# Side-chain replacements in a minibinder against a bacterial cyclase

The target was a bacterial cyclase, or possibly one domain of it.

Target sequence: MVRESPFGDSRGSKTKKEINVITLIARHQVADWDKWFAVYEEQRGQLAGMGVTGEAALRSTTDGNDVVVRHEFDSLEAAEEFIKQTENPEMAEALRAGGVDPDTLTMELFHCH

Starting binder: SKAQDAEFAVNIIIGILAAADDPDESIRILRKLLKRVEASGYPPAAVERMAAKIREQIRLDEQ

Backbone model:
Amino acid sequence: MVRESPFGDSRGSKTKKEINVITLIARHQVADWDKWFAVYEEQRGQLAGMGVTGEAALRSTTDGNDVVVRHEFDSLEAAEEFIKQTENPEMAEALRAGGVDPDTLTMELFHCH
Amino acid sequence: SKAQDAEFAVNIIIGILAAADDPDESIRILRKLLKRVEASGYPPAAVERMAAKIREQIRLDEQ
């Protein structure tokens, strides 16, 4: 919720937003970047339904099968629930079918400042 | 709710499998997912919605 405070001039403060944002860094190998990215492109529009408020797919400049996915959340609770859903065994199998090697998947959470 | 989060996860799984274009593997995974959803204990209406989507994707994969 945005507060339209009469105390400030134009909205430009970034401090409050940075304190509340959580960034998930998910890193994994893929079997084939083009096939993996085609799947990601088709599904990225649904990420908001799982609480994702921002996202990017990153490809290593030195290993084209080394992928980082950045997901942002409004709270730690939302990020933790997202991670819990990825622990679904059929999600892991689906990700493998979509080109992700789930044995290489790491996920870390960071406060975004 | 937990049931709503599960429904979104089911939708994502189906979408990934449909895009991966490996129907035999998709059917294998979706049959396991269907059993999990039917045994889940979620409210019956949510189970029915998830199961219907899973069964429809299995039908498509079998074509």
């Amino acid at each position: 919720m945005v507060r339209e405070s009469p105390f400030g001039d134009s909205r430009g403060s970034k401090t409050k937003k940075e304190i509340n944002v959580i960034t998930l860094i998910a890193r994994h190998q893929v079997a084939d970047w083009d096939k993996w990215f085609a799947v990601y492109e088709e599904q990225r529009g649904q990420l908001a339904g799982m609480g994702v408020t921002g996202e990017a797919a990153l490809r290593s400049t030195t290993d084209g099968n080394d992928v980082v996915v950045r997901h942002e959340f409004d709270s730690l609770e939302a990020a933790e629930e997202f991670i819990k859903q990825t622990e679904n065994p059929e999600m892991a199998e689906a990700l493998r079918a979509g080109g992700v090697d789930p044995d290489t998947l790491t996920m870390e959470l960071f406060h975004c400042h | 709710s937990k049931a709503q989060d599960a429904e979104f996860a089911v939708n994502i799984i189906i979408g990934i499998l449909a895009a991966a274009d490996d129907p035999d593997e998709s059917i294998r995974i979706l049959r396991k997912l269907l059993k999990r959803v039917e045994a889940s204990g979620y409210p019956p209406a949510a189970v029915e919605r998830m199961a219907a989507k899973i069964r429809e994707q299995i039908r498509l994969d079998e074509q």

All structures and binding effects described here were computed, and none was measured.

1. E25S was predicted to reduce binding relative to the starting binder, which remained the parent for the next mutant. E25, in binder helix 2, lay near the like-charged target E93, whereas serine made no lasting contact. Removing an apparent repulsion might have helped, so the contacts did not explain the loss.

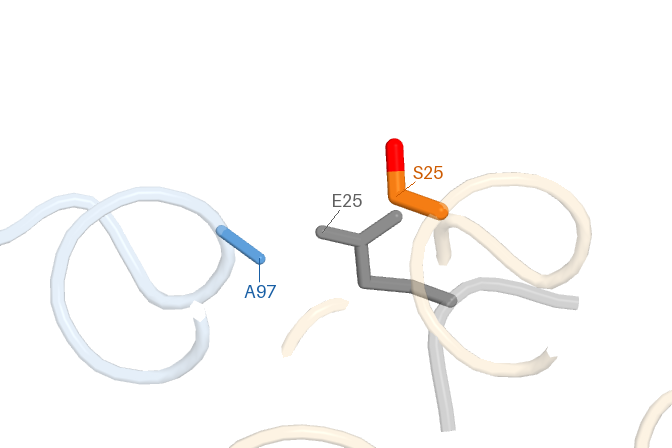
E25S near target A97, with the old side chain in gray, the new one in orange and target residues in blue. Each close-up shows one of several predicted models, with close polar atoms joined by dashes; the text counts only contacts that most of the models share.

2. For the I29K mutant, predicted affinity declined. In helix 2, isoleucine rested against target E90 and E93, but lysine kept only E93, forming no salt bridge. Binder R28 also lost its salt bridge to E93, although binder D21 gained one to target K35. Despite the acidic surroundings, a branched hydrocarbon apparently fitted better than a flexible cation.

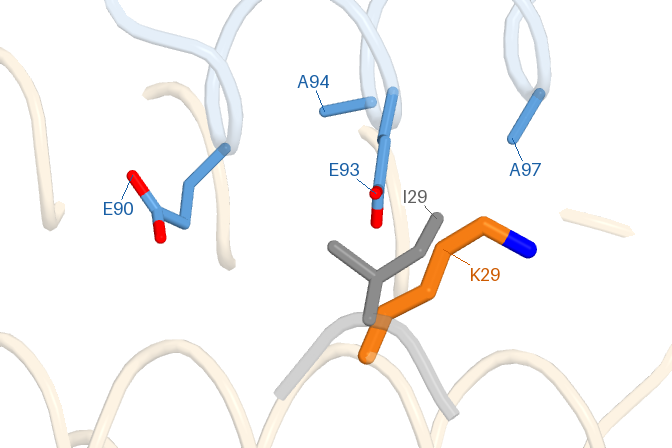
I29K with target E90, E93, A94 and A97.

3. The L17D form of the binder gripped the target less tightly in the model. L17, in helix 1, lay against target A94, which aspartate only grazed. A short, charged side chain was probably a poor partner for the alanine's methyl group.

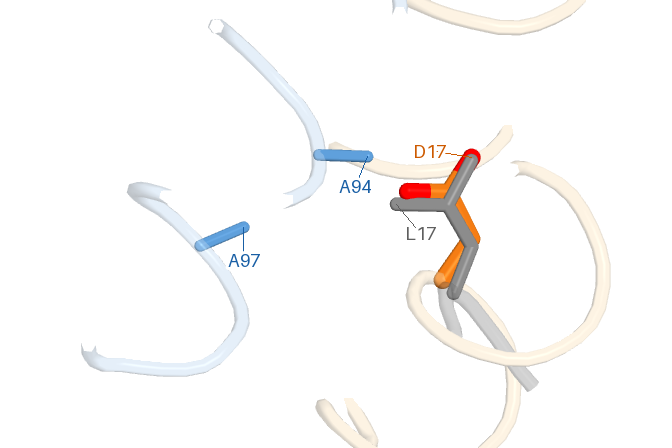
L17D with target A94 and A97.

4. The N11R mutant was expected to keep roughly the parent's affinity and was not adopted. Asparagine in helix 1 brushed target Q43 and Q46, and arginine brushed only Q46, suggesting a peripheral position.

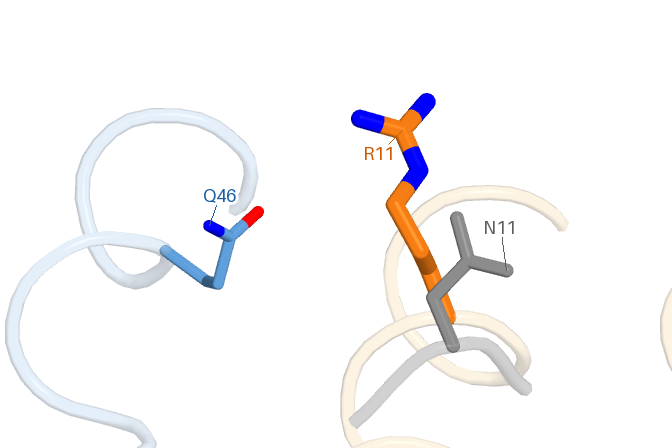
N11R with target Q46.

5. A20L/A46V/A52R was predicted to strengthen binding and became the parent. Residue 20, in the loop after helix 1, contacted target A97 both before and after, while the two helix 3 positions had no stable contact in either form. Binder A9 gained contact with target M50, A19 drew back from target V39, and E25 no longer sat close to target E93. The larger leucine plausibly covered A97 better, but this mutant alone could not separate the three replacements.

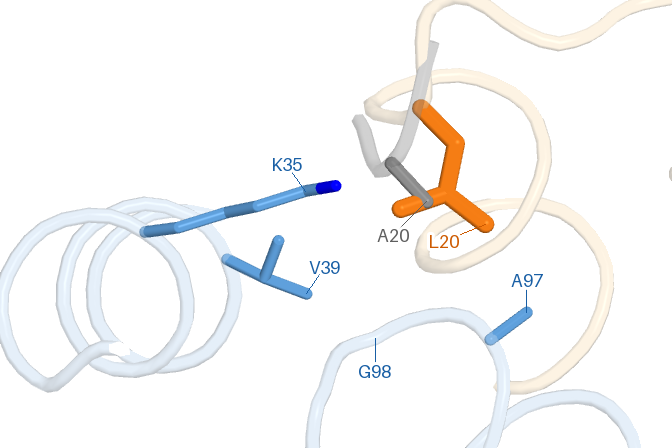
A20L with target K35, V39, A97 and G98.

6. With I12V, predicted binding went down. In helix 1, isoleucine reached target Q46, M50 and M91, whereas valine, one carbon smaller, reached only M91. The extra length seemed necessary to span this largely nonpolar patch.

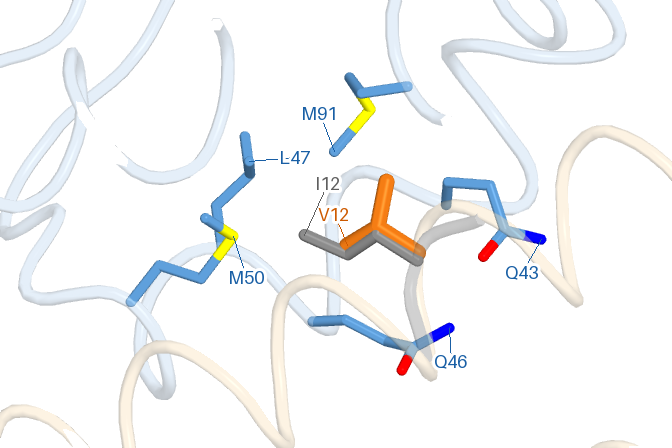
I12V with target Q43, Q46, L47, M50 and M91.

7. E25A reduced computed binding. The helix 2 glutamate only skimmed target A97 in this parent, and alanine had no persistent contact. Target M50 also exchanged binder A9 for F8 as a partner. Both small replacements at position 25 had now fared worse, with no clear explanation in its contacts.

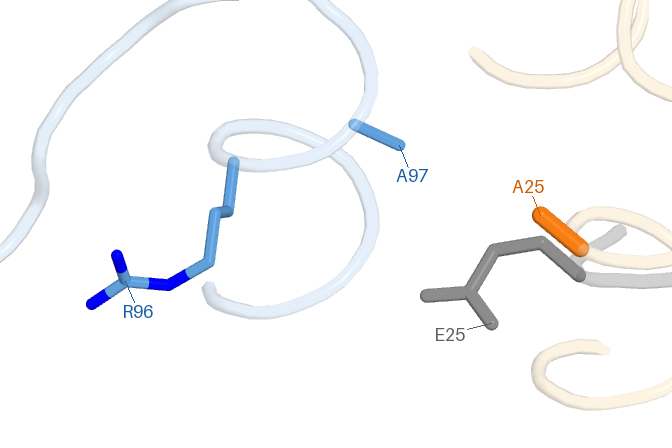
E25A with target R96 and A97.

8. For the reversion L20A, predicted affinity fell. Alanine in the loop still touched target A97, but binder A9 and I12 lost target M50, while F8 gained it and D5 gained target Q85. Because V46 and R52 were unchanged, this mutant isolated a benefit from L20, perhaps through fuller nonpolar contact that also influenced how helix 1 was seated.

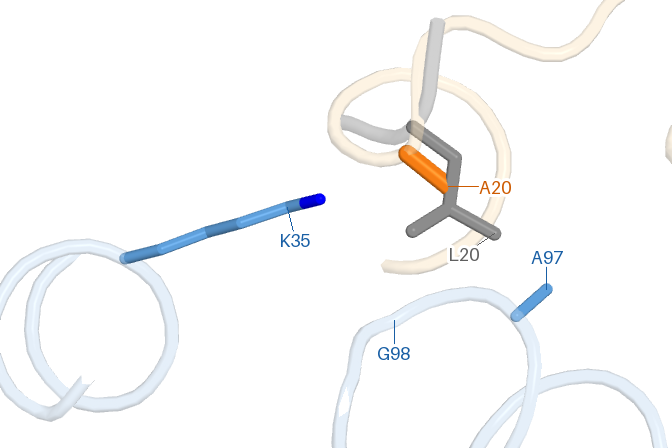
L20A with target K35, A97 and G98, the old binder overlaid on the new pose.

9. The D5M form held the target more tightly in the model and became the parent. Aspartate, early in helix 1, had pressed against the like-charged target E81. Methionine kept that contact without the charge and also reached target M50, which gained binder F8 as a partner and lost I12. Relief of repulsion and the new nonpolar contact probably both contributed.

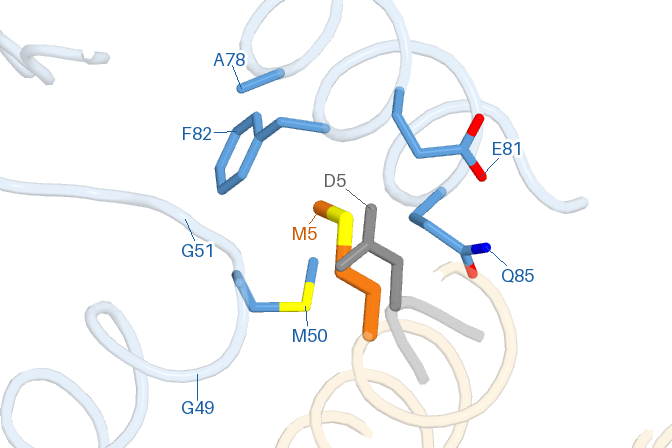
D5M with target G49, M50, G51, A78, E81, F82 and Q85.

10. F8A/A19N/Q57E approximately kept the parent's predicted affinity and was not carried forward. In helix 1, A8 retained phenylalanine's contacts with target G49 and M50, and N19 met target E42 where alanine had grazed target V39. Position 57, in helix 3, stayed clear of the target. Binder A9 gained target Q85 and I12 regained target M50, possibly offsetting the missing ring.

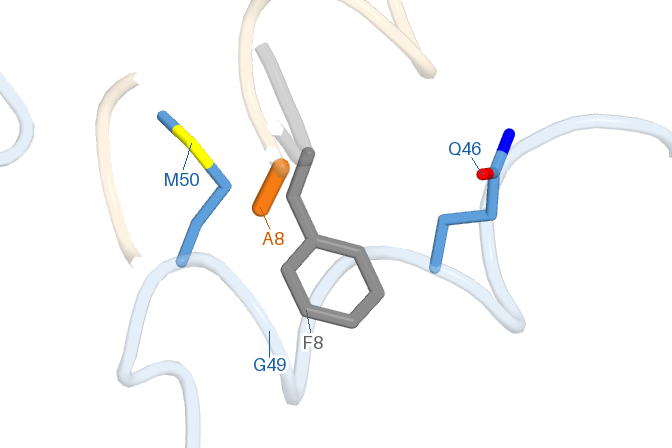
F8A with target Q46, G49 and M50.

11. I13Y was predicted to weaken binding severely. Isoleucine in helix 1 sat against target E90 and M91, whereas tyrosine contacted M91 and A94. In helix 2, binder I29 lost target E90 and R36 lost target P89. The bulky ring may have disturbed the fit of both helices against this stretch of the target.

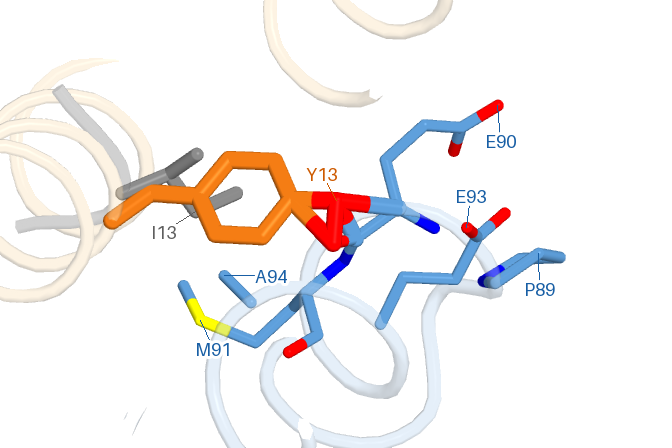
I13Y with target P89, E90, M91, E93 and A94.

12. With F8A/A19N/E38Q, predicted binding stayed about level, and the parent was kept. A8 again preserved the contacts with target G49 and M50, while binder A9 gained target Q85 and I12 gained M50. N19 made only glancing contact with target V39, E42 and Q43, and position 38, in helix 2, had no stable contact before or after. The F8 ring thus appeared dispensable, at least alongside A19N.

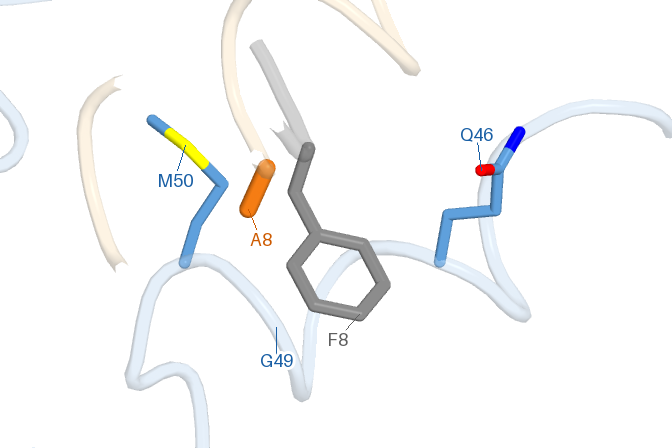
F8A with target Q46, G49 and M50.

13. I12Y/L17M/L33P sharply reduced predicted binding. Y12 kept target M91 but exchanged Q46 for Q43, with which it formed a hydrogen bond involving the backbone. M17 still contacted target A94, and P33 still contacted target E90. Despite new contacts from binder I13 and I16, binder A9, I29 and R36 lost target M50, E90 and P89, respectively. Proline could have distorted helix 2, or tyrosine could have crowded the interface, but no single replacement could be blamed.

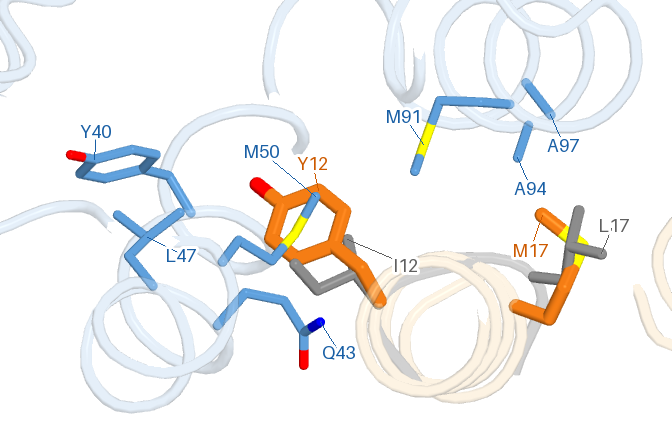
I12Y and L17M with target Y40, Q43, L47, M50, M91, A94 and A97.

14. For A3V/E48R/E62Q, predicted affinity held roughly steady, and the mutant was not adopted. Position 3 in helix 1 and positions 48 and 62 in helix 3 did not engage the target in either form. Binder I12 regained target M50 without evident benefit.

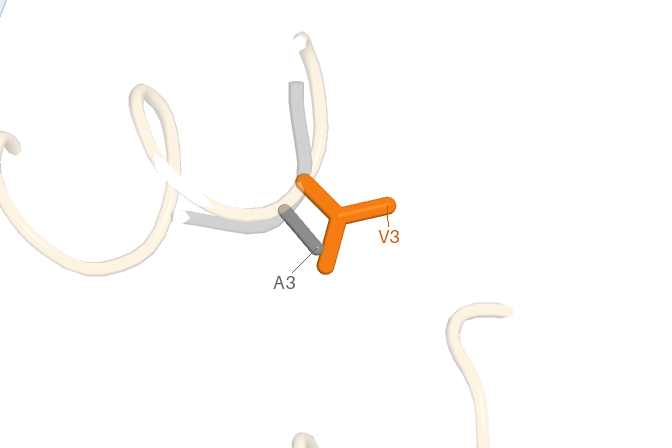
A3V, with no target residue near enough to be drawn.

15. The A19N/E38Q/K53S form bound about as tightly as the parent in the model and did not replace it. Where alanine had skimmed target V39, N19 lay against it and hydrogen-bonded to target E42, and binder I16 gained target L95. Positions 38 and 53, in helices 2 and 3, made no lasting contact. The hydrogen bond may have added little because water competes for exposed polar groups.

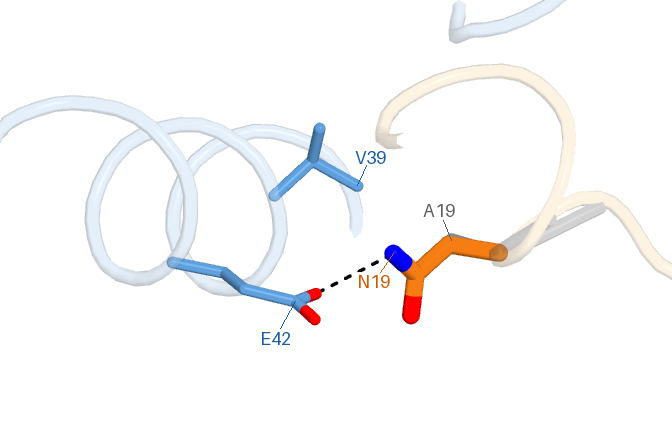
A19N with target V39 and E42.

16. The L17A mutant was expected to lose affinity and was rejected. Leucine's contact from helix 1 to target A94 disappeared, as did that of binder I29 with target E90. Together with L17D, this suggested that position 17 needed enough nonpolar bulk to reach A94.

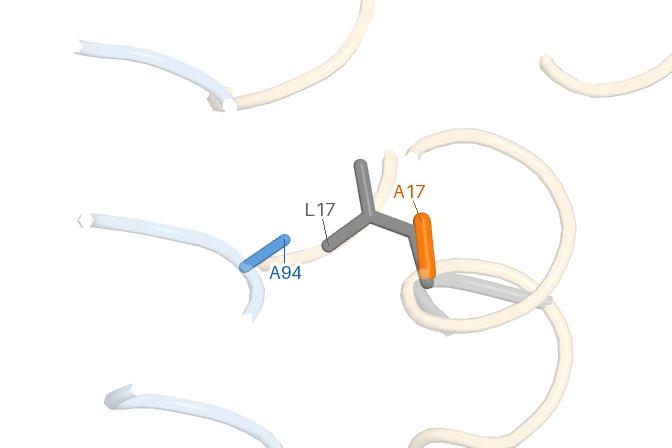
L17A with target A94.

The best design was the parent established by mutant 9, carrying D5M/A20L/A46V/A52R. It was predicted to bind better than the starting binder, and its interface was modelled with confidence.

Final binder: SKAQMAEFAVNIIIGILAALDDPDESIRILRKLLKRVEASGYPPAVVERMARKIREQIRLDEQ

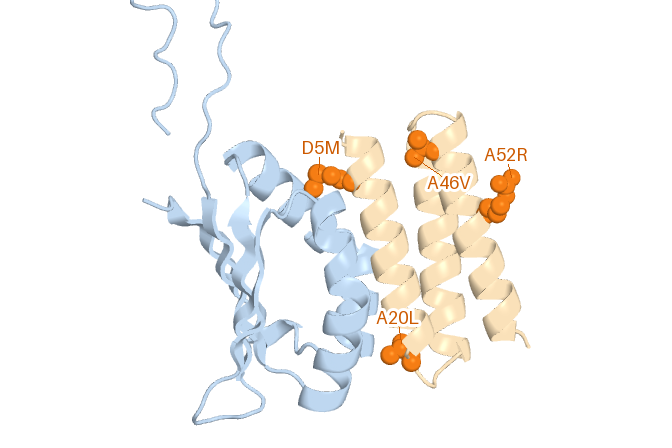
The final complex, with the target in pale blue, the binder in pale orange and side chains that differ from the start as orange spheres.

Overall, the predictions favored aliphatic side chains of suitable size along helix 1 and the following loop. These were methionine at position 5 against target M50 and E81, isoleucines at 12 and 13 around target M91, leucine at 17 against target A94 and leucine at 20 against target A97. Binder I16 contacted target V39 and A94 but was never varied. In helix 2, isoleucine was preferred to lysine at 29, and glutamate to serine or alanine at 25. Binder K32 and R36, also never varied, formed salt bridges with target E93 and E90, respectively, and L33 lay against E90.

The predictions argued against an acid beside target E81, aspartate at binder position 17, smaller side chains at 12, 17 or 20, and tyrosine at 13. Tyrosine at 12 and proline at 33 were suspect but were tested only in combination. Replacements at 8, 11 and 19, and most of those away from the target, came with little predicted change.